Our target was a bacterial Roadblock/LAMTOR2 domain-containing protein, or possibly one domain of it, with this sequence: MKNGLMEINETMGVWGSLICDNQGALLEDLTPPALNKATLENVSRHVLDIIGTIGEDLAGLHEVVLHYKQRKVFAVDIQQAILIVICTPSVDIPLLRMSVNVVLARWQSDPKIQKQFEKAFVERV

The site brought together a stretch of helix, parts of strands and several loops. Facing it was a nanobody of 124 residues, which started as: QVQLVESVGGLVQPGDSLRLSCAASGPNFNNLNFAWFRQVPGKEREFVSHILWNGETDYADSVEGRFTISRDSAKRTVYLQMNTLAPEDTAAYYCAAAPRNRVAVYLEGVIDSWGQGTLVTVSS

In silico complex, binder last:
Amino acid sequence: MKNGLMEINETMGVWGSLICDNQGALLEDLTPPALNKATLENVSRHVLDIIGTIGEDLAGLHEVVLHYKQRKVFAVDIQQAILIVICTPSVDIPLLRMSVNVVLARWQSDPKIQKQFEKAFVERV
Amino acid sequence: QVQLVESVGGLVQPGDSLRLSCAASGPNFNNLNFAWFRQVPGKEREFVSHILWNGETDYADSVEGRFTISRDSAKRTVYLQMNTLAPEDTAAYYCAAAPRNRVAVYLEGVIDSWGQGTLVTVSS
Repeated sequence: MKNGLMEINETMGVWGSLICDNQGALLEDLTPPALNKATLENVSRHVLDIIGTIGEDLAGLHEVVLHYKQRKVFAVDIQQAILIVICTPSVDIPLLRMSVNVVLARWQSDPKIQKQFEKAFVERV
Repeated sequence: QVQLVESVGGLVQPGDSLRLSCAASGPNFNNLNFAWFRQVPGKEREFVSHILWNGETDYADSVEGRFTISRDSAKRTVYLQMNTLAPEDTAAYYCAAAPRNRVAVYLEGVIDSWGQGTLVTVSS
């Protein structure tokens, strides 16, 4: 998972990225030193709350973009987990989505990574 | 492409201070993100500090509170003020730059331009 996050973070406008489970617990992250673990878990819980609220009203929603004063947050529901990408306000969302989709497709076809997601999901349900 | 030249480092005693400078030549100094990395011989190069185009700064935990990154647009120069130096700070120090839109400069893969490196030795 770390190599996929590194590839995403090399995309223009990306500060960092993380993966959390469906309870908001951090599974993996690659972020600058100023973003401590407690902050990342708070971001994860906020994103989960938003996705949960919107998802009940908009069936089939798989991604969300959150706009903040100094950041954009791109979040993707990958069923067993949530991928969260923290970006500059000027990030090119279509370009970021392409980079994310390449990584997600690679993860989908990697049995080791799929086992990691399944293990985390079973332990949290 | 920007070219980066670090100042001469030095040999210092524990507790001393040293300021490194990095002269940047080329276009668009104000639209670059800058970082300092260091490498102890035989180890991987590690992130030390960055200053982004918008003035945001960050530091590795090992140097937080002791080191300060800054820049001077008129002189087209980036500085690393290193205070309270210790033997573990002995390394080759590298200035690094990336375009404004590549902000994760704590990662080597993001860096477009590197200086030649300058040695800082803190005696034990």

Every structure and outcome here was a computational prediction, and none came from an assay. Residues are numbered sequentially along each chain, not by an antibody scheme. Each mutant was built on the best design so far, the working design, and compared with it.

The first mutant was R102P+L107I+G109K, all in CDR3. The binder's Arg102 had hydrogen-bonded to the backbone of target Glu10, Leu107 had rested against target Asn9 and Leu30, and Gly109 had just grazed Glu10. This mutant was expected to be a far weaker binder. It could not be placed reliably on the target. Proline may have distorted the loop, or lysine crowded the helix, but the changes could not be judged separately.

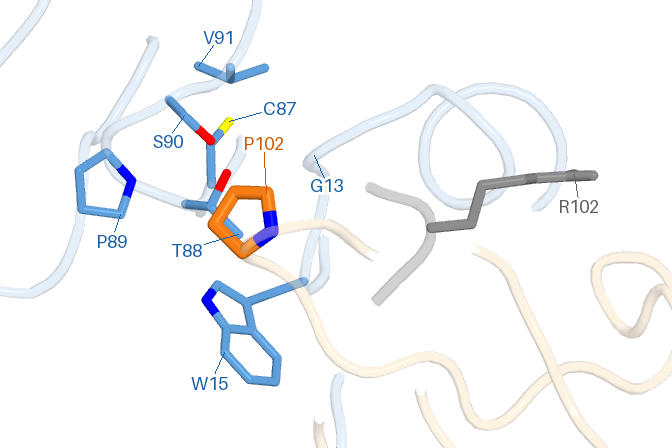
R102P overlaid on the earlier pose near target Gly13, Trp15 and Thr88, with the old side chain gray, the new one orange and target residues blue. Only one of the repeated predictions is pictured each time, with dashes for its possible hydrogen bonds; the description keeps to bonds found in a majority of the models.

Next came Y106S+L107Q+V110Y. The binder's Tyr106 had hydrogen-bonded to target Asn9 and the Trp15 backbone while lying against Trp15, Thr31 and Pro32. Binder Leu107 had touched target Asn9 and Leu30, and binder Val110 target Glu10. Together the changes were expected to hurt badly, and no dependable pose emerged. Trading a ring and a hydrophobic neighbour for polar side chains plausibly stripped away packing, though the added bulk at 110 could also have mattered.

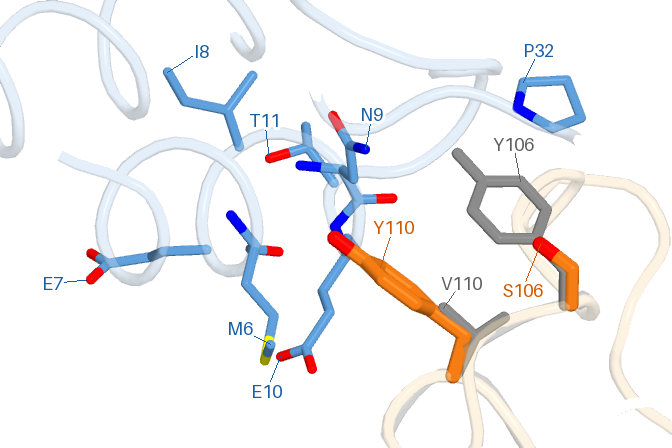
Y106S and V110Y on the earlier pose, with target Met6, Asn9, Glu10 and Pro32.

E56Y+Y59S+A104I reached into CDR2. The binder's Glu56 had formed a salt bridge with target Arg71 and leaned on Trp15. Binder Tyr59 had only brushed target Pro33, as Ala104 had brushed target Asn9, Val14 and Trp15. A much weaker binder was expected, with no trustworthy complex to inspect. Losing the charge pair was one likely cause, and too little room for isoleucine was another possibility.

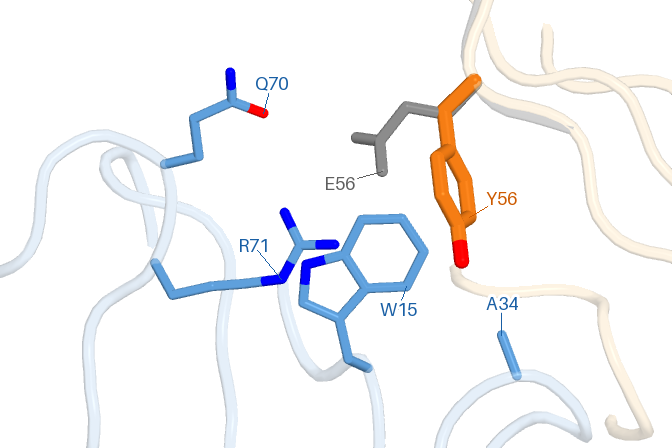
E56Y on the earlier pose, beside target Trp15, Ala34, Gln70 and Arg71.

In D58E+R102A+V110L, the binder's Asp58 had sat against target Pro33 and Ala34, hydrogen-bonding to the Ala34 backbone. Binder Arg102 and Val110 had both contacted target Glu10. The combination was expected to hurt a great deal, and left the binder's placement uncertain. Glutamate kept the charge, but its extra carbon may have spoiled the hydrogen bond's geometry. Either companion change could also have contributed.

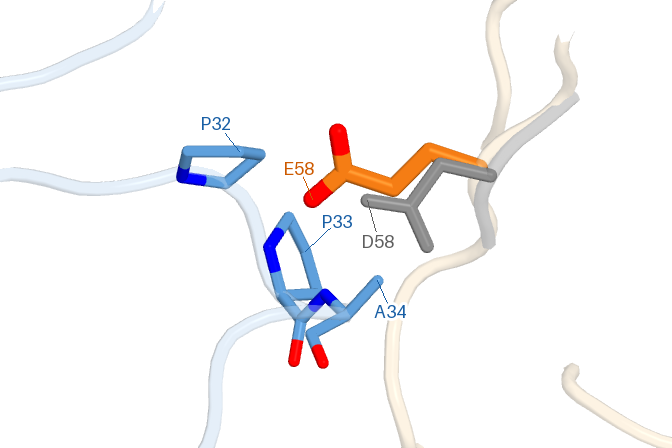
D58E on the earlier pose, next to target Pro32, Pro33 and Ala34.

G109S gave a side chain to the binder's Gly109, which had scarcely reached target Glu10. This mutant was expected to be a stronger binder and became the working design. Ser109 nestled against Glu10 and hydrogen-bonded to it, although binder Leu107 lost its contact with target Asn9. A small hydroxyl donor apparently suited the nearby acidic residue.

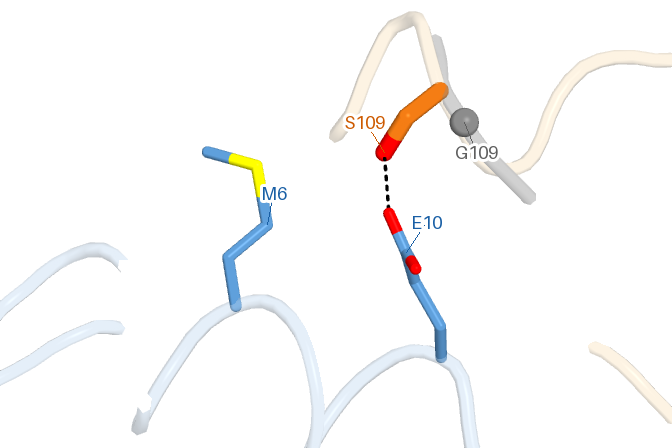
G109S with target Met6 and Glu10.

Then came N101E+A104S+S109G. The binder's Asn101 had lain against target Met12, its backbone hydrogen-bonded to that of Gly13. Binder Ala104 had skimmed target Asn9, Val14 and Trp15, and Ser109 had held target Glu10. The result was expected to bind far more weakly, and had no reliable pose. It gave up the serine's hydrogen bond, and a new negative charge beside Met12 may have added to the cost.

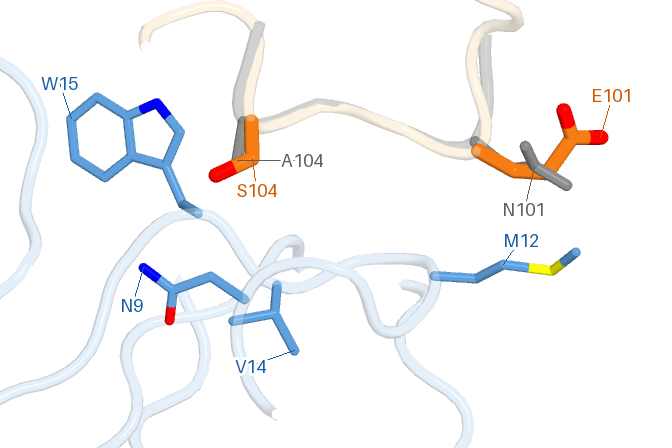
A104S and N101E on the earlier pose, among target Asn9, Met12, Val14 and Trp15.

S109N exchanged that same binder serine, with its hydrogen bond and packing at target Glu10, for an amide. The change was expected to hurt. The modelled complex was too uncertain to show new contacts. Asparagine can donate hydrogen bonds too, so the trouble was probably its size or geometry.

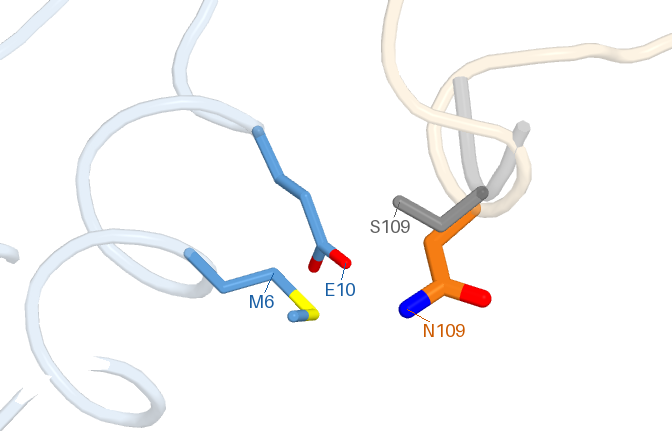
S109N alongside target Met6 and Glu10.

R102F put an aromatic ring in place of the binder's Arg102, which had bonded to the backbone of target Glu10. It was expected to help, and joined G109S in the working design. Phe102 gave up the hydrogen bond and settled against target Met12. Methionine pairs well with aromatic rings, and that nonpolar contact was presumably worth more than the polar one it replaced.

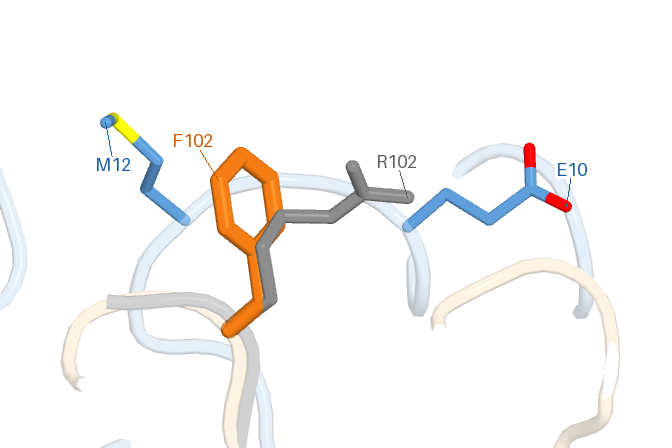
R102F with target Glu10 and Met12.

Y59W enlarged the binder's Tyr59, which had made only glancing contact with target Pro33. Expected binding stayed about the same, so the change was not kept. Trp59 also merely brushed Pro33, suggesting that the larger ring had found nothing more to hold.

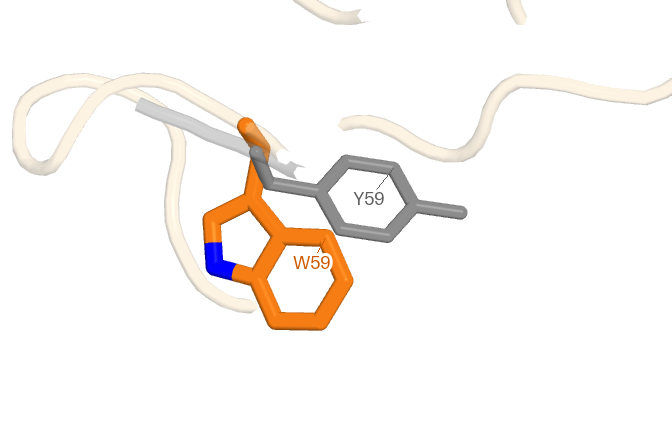
Y59W, with no target residue close enough to draw.

D112E lengthened the binder's Asp112, a CDR3 residue without any lasting target contact. It was expected neither to help nor to hurt, and the working design stood. Glu112 made no lasting contact either, as seemed reasonable for a similar side chain off the interface.

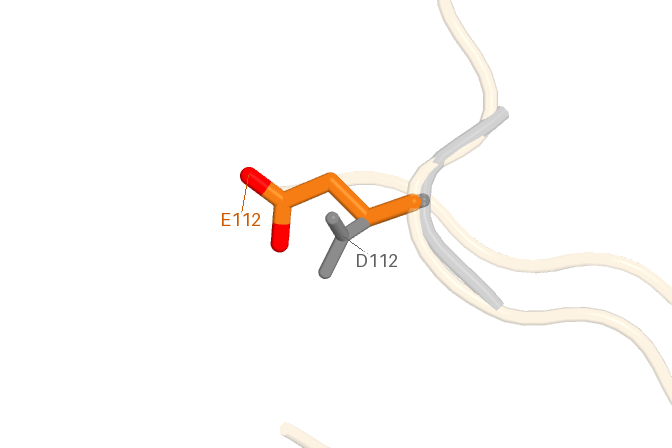
D112E, with no target residue in drawing range.

Y106R replaced the binder's Tyr106, then hydrogen-bonded to target Asn9 and the Trp15 backbone and resting on Thr31 and Pro32. A far weaker binder was expected, and no convincing pose was found. Arginine offered hydrogen-bond donors, but its flexible, charged chain probably could not stand in for a rigid ring with a precisely placed hydroxyl.

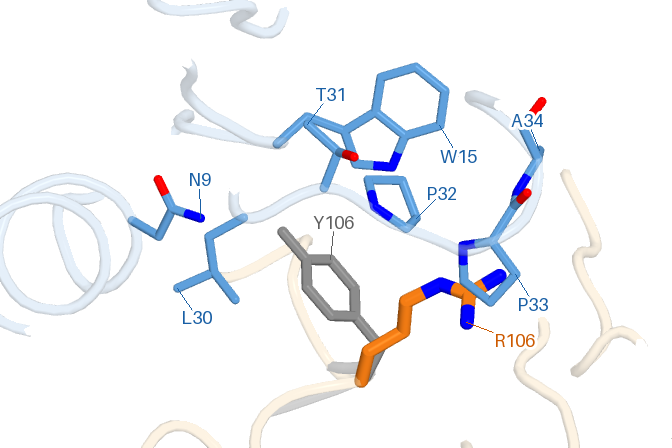
Y106R on the earlier pose, near target Asn9, Trp15, Thr31 and Pro32.

D58M made the binder's Asp58 nonpolar, where it had touched target Pro33 and Ala34 and bonded to the Ala34 backbone. This was expected to hurt. Met58 spread across target Pro32, Pro33 and Ala34, while binder Glu56, Val103 and Tyr106 gained contacts with target Trp15, Gly13 and Pro33, respectively. Yet the hydrogen bond was gone, and the extra packing apparently did not repay it.

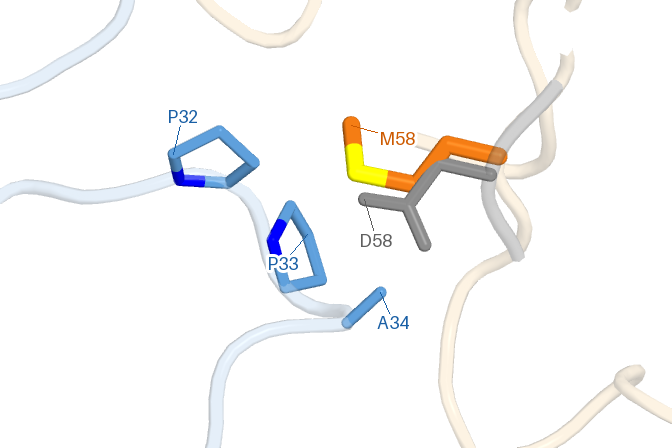
D58M beside target Pro32, Pro33 and Ala34.

S109H tried a ring where the binder's Ser109 had touched and hydrogen-bonded to target Glu10. The mutant was expected to be a weaker binder. His109 lay against target Met6 instead, and binder Leu107 regained target Asn9. With glycine and asparagine also behind serine, the likeliest reading was that this position rewarded a short donor fitted to Glu10.

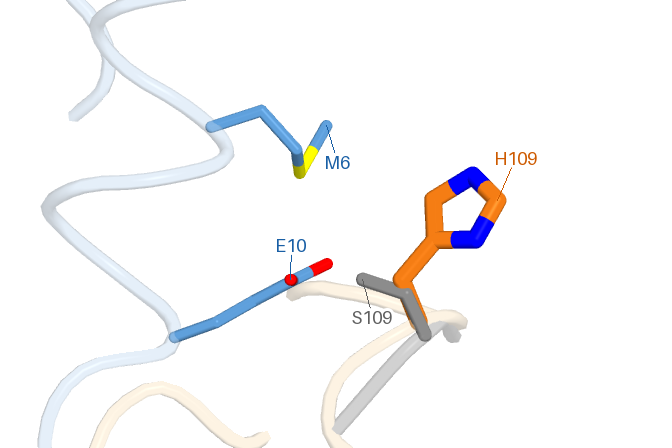
S109H near target Met6 and Glu10.

N30D+Y59W+V105P made a change in each CDR. The binder's Asn30 and Val105 had no consistent target contact, and Tyr59 had only skimmed target Pro33. A stronger binder was expected, and all three changes entered the working design. Trp59 now rested on target Ala34, while binder Asp30 and Pro105 still made no consistent contact. Binder Val103 gained target Gly13 and Val14, and binder Asp58 shifted from target Pro33 to Pro32. Since Y59W alone had made little difference, the gain seemed to need at least one companion. Proline may have stiffened CDR3 in a useful shape, but that was not tested separately.

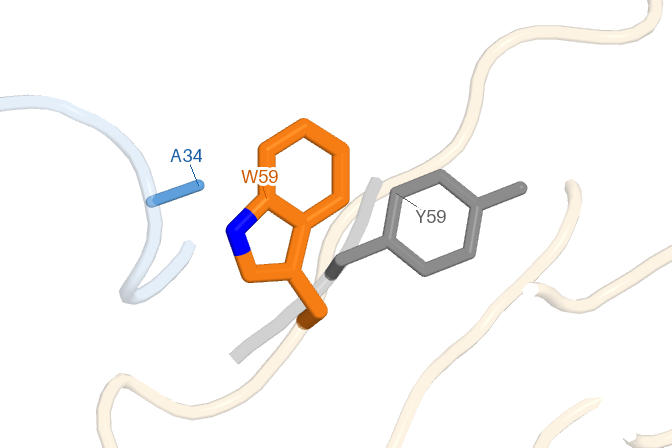
Y59W with target Ala34.

E56G removed the side chain of the binder's Glu56, the salt-bridge partner of target Arg71. It was expected to hurt severely, and the binder could no longer be placed with confidence. Glycine may have loosened CDR2, but the lost charge pair was the simpler explanation, and it also fitted the earlier mutant containing E56Y.

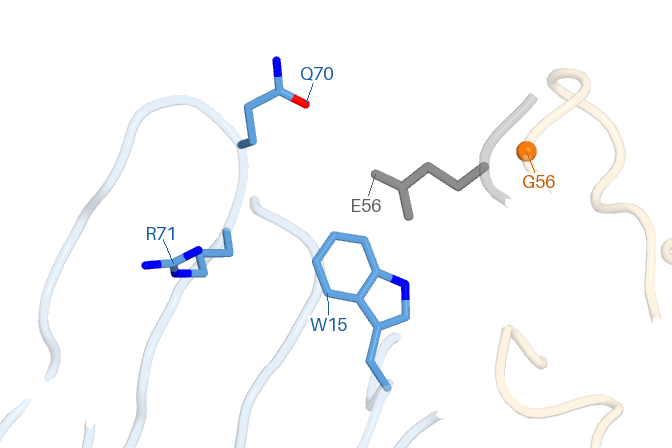
E56G near target Trp15, Gln70 and Arg71.

The best design overall thus carried N30D+Y59W+R102F+V105P+G109S. It was expected to be a far stronger binder than the start, and its interface was predicted with moderate confidence. Its sequence was: QVQLVESVGGLVQPGDSLRLSCAASGPNFDNLNFAWFRQVPGKEREFVSHILWNGETDWADSVEGRFTISRDSAKRTVYLQMNTLAPEDTAAYYCAAAPRNFVAPYLESVIDSWGQGTLVTVSS

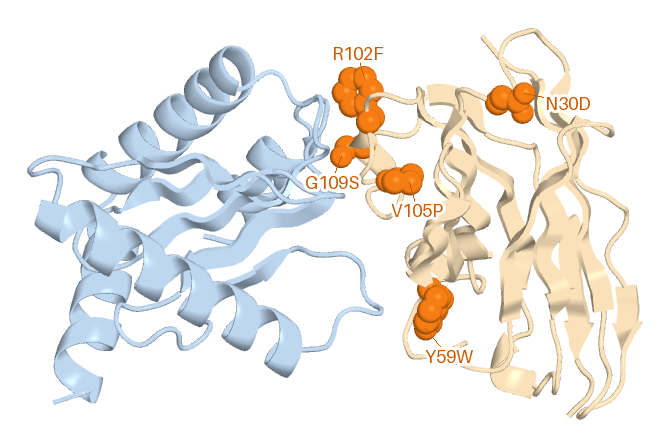
The whole final complex, with the target pale blue, the binder pale orange and the side chains that differ from the start as orange spheres.

So what did this target want from a binder? In CDR3, the predictions favored tyrosine at 106, bonding to target Asn9 and the Trp15 backbone while covering Leu30 through Pro33. They favored a small hydroxyl at 109 for target Glu10, and an aromatic ring at 102 for target Met12. Binder Asn101, Val103, Leu107 and Val110 filled out that surface, though none was tested alone.

In CDR2, they favored an acid at 56 facing target Arg71 and a short hydrogen-bond acceptor at 58 for the target's Ala34 backbone. Tryptophan at 59 was favored only in the company of binder Asp30 and Pro105. The things to avoid, by these predictions, were arginine at 106, larger side chains at 109, loss of the acid at 56, and trading the hydrogen bond at 58 for more hydrophobic contact.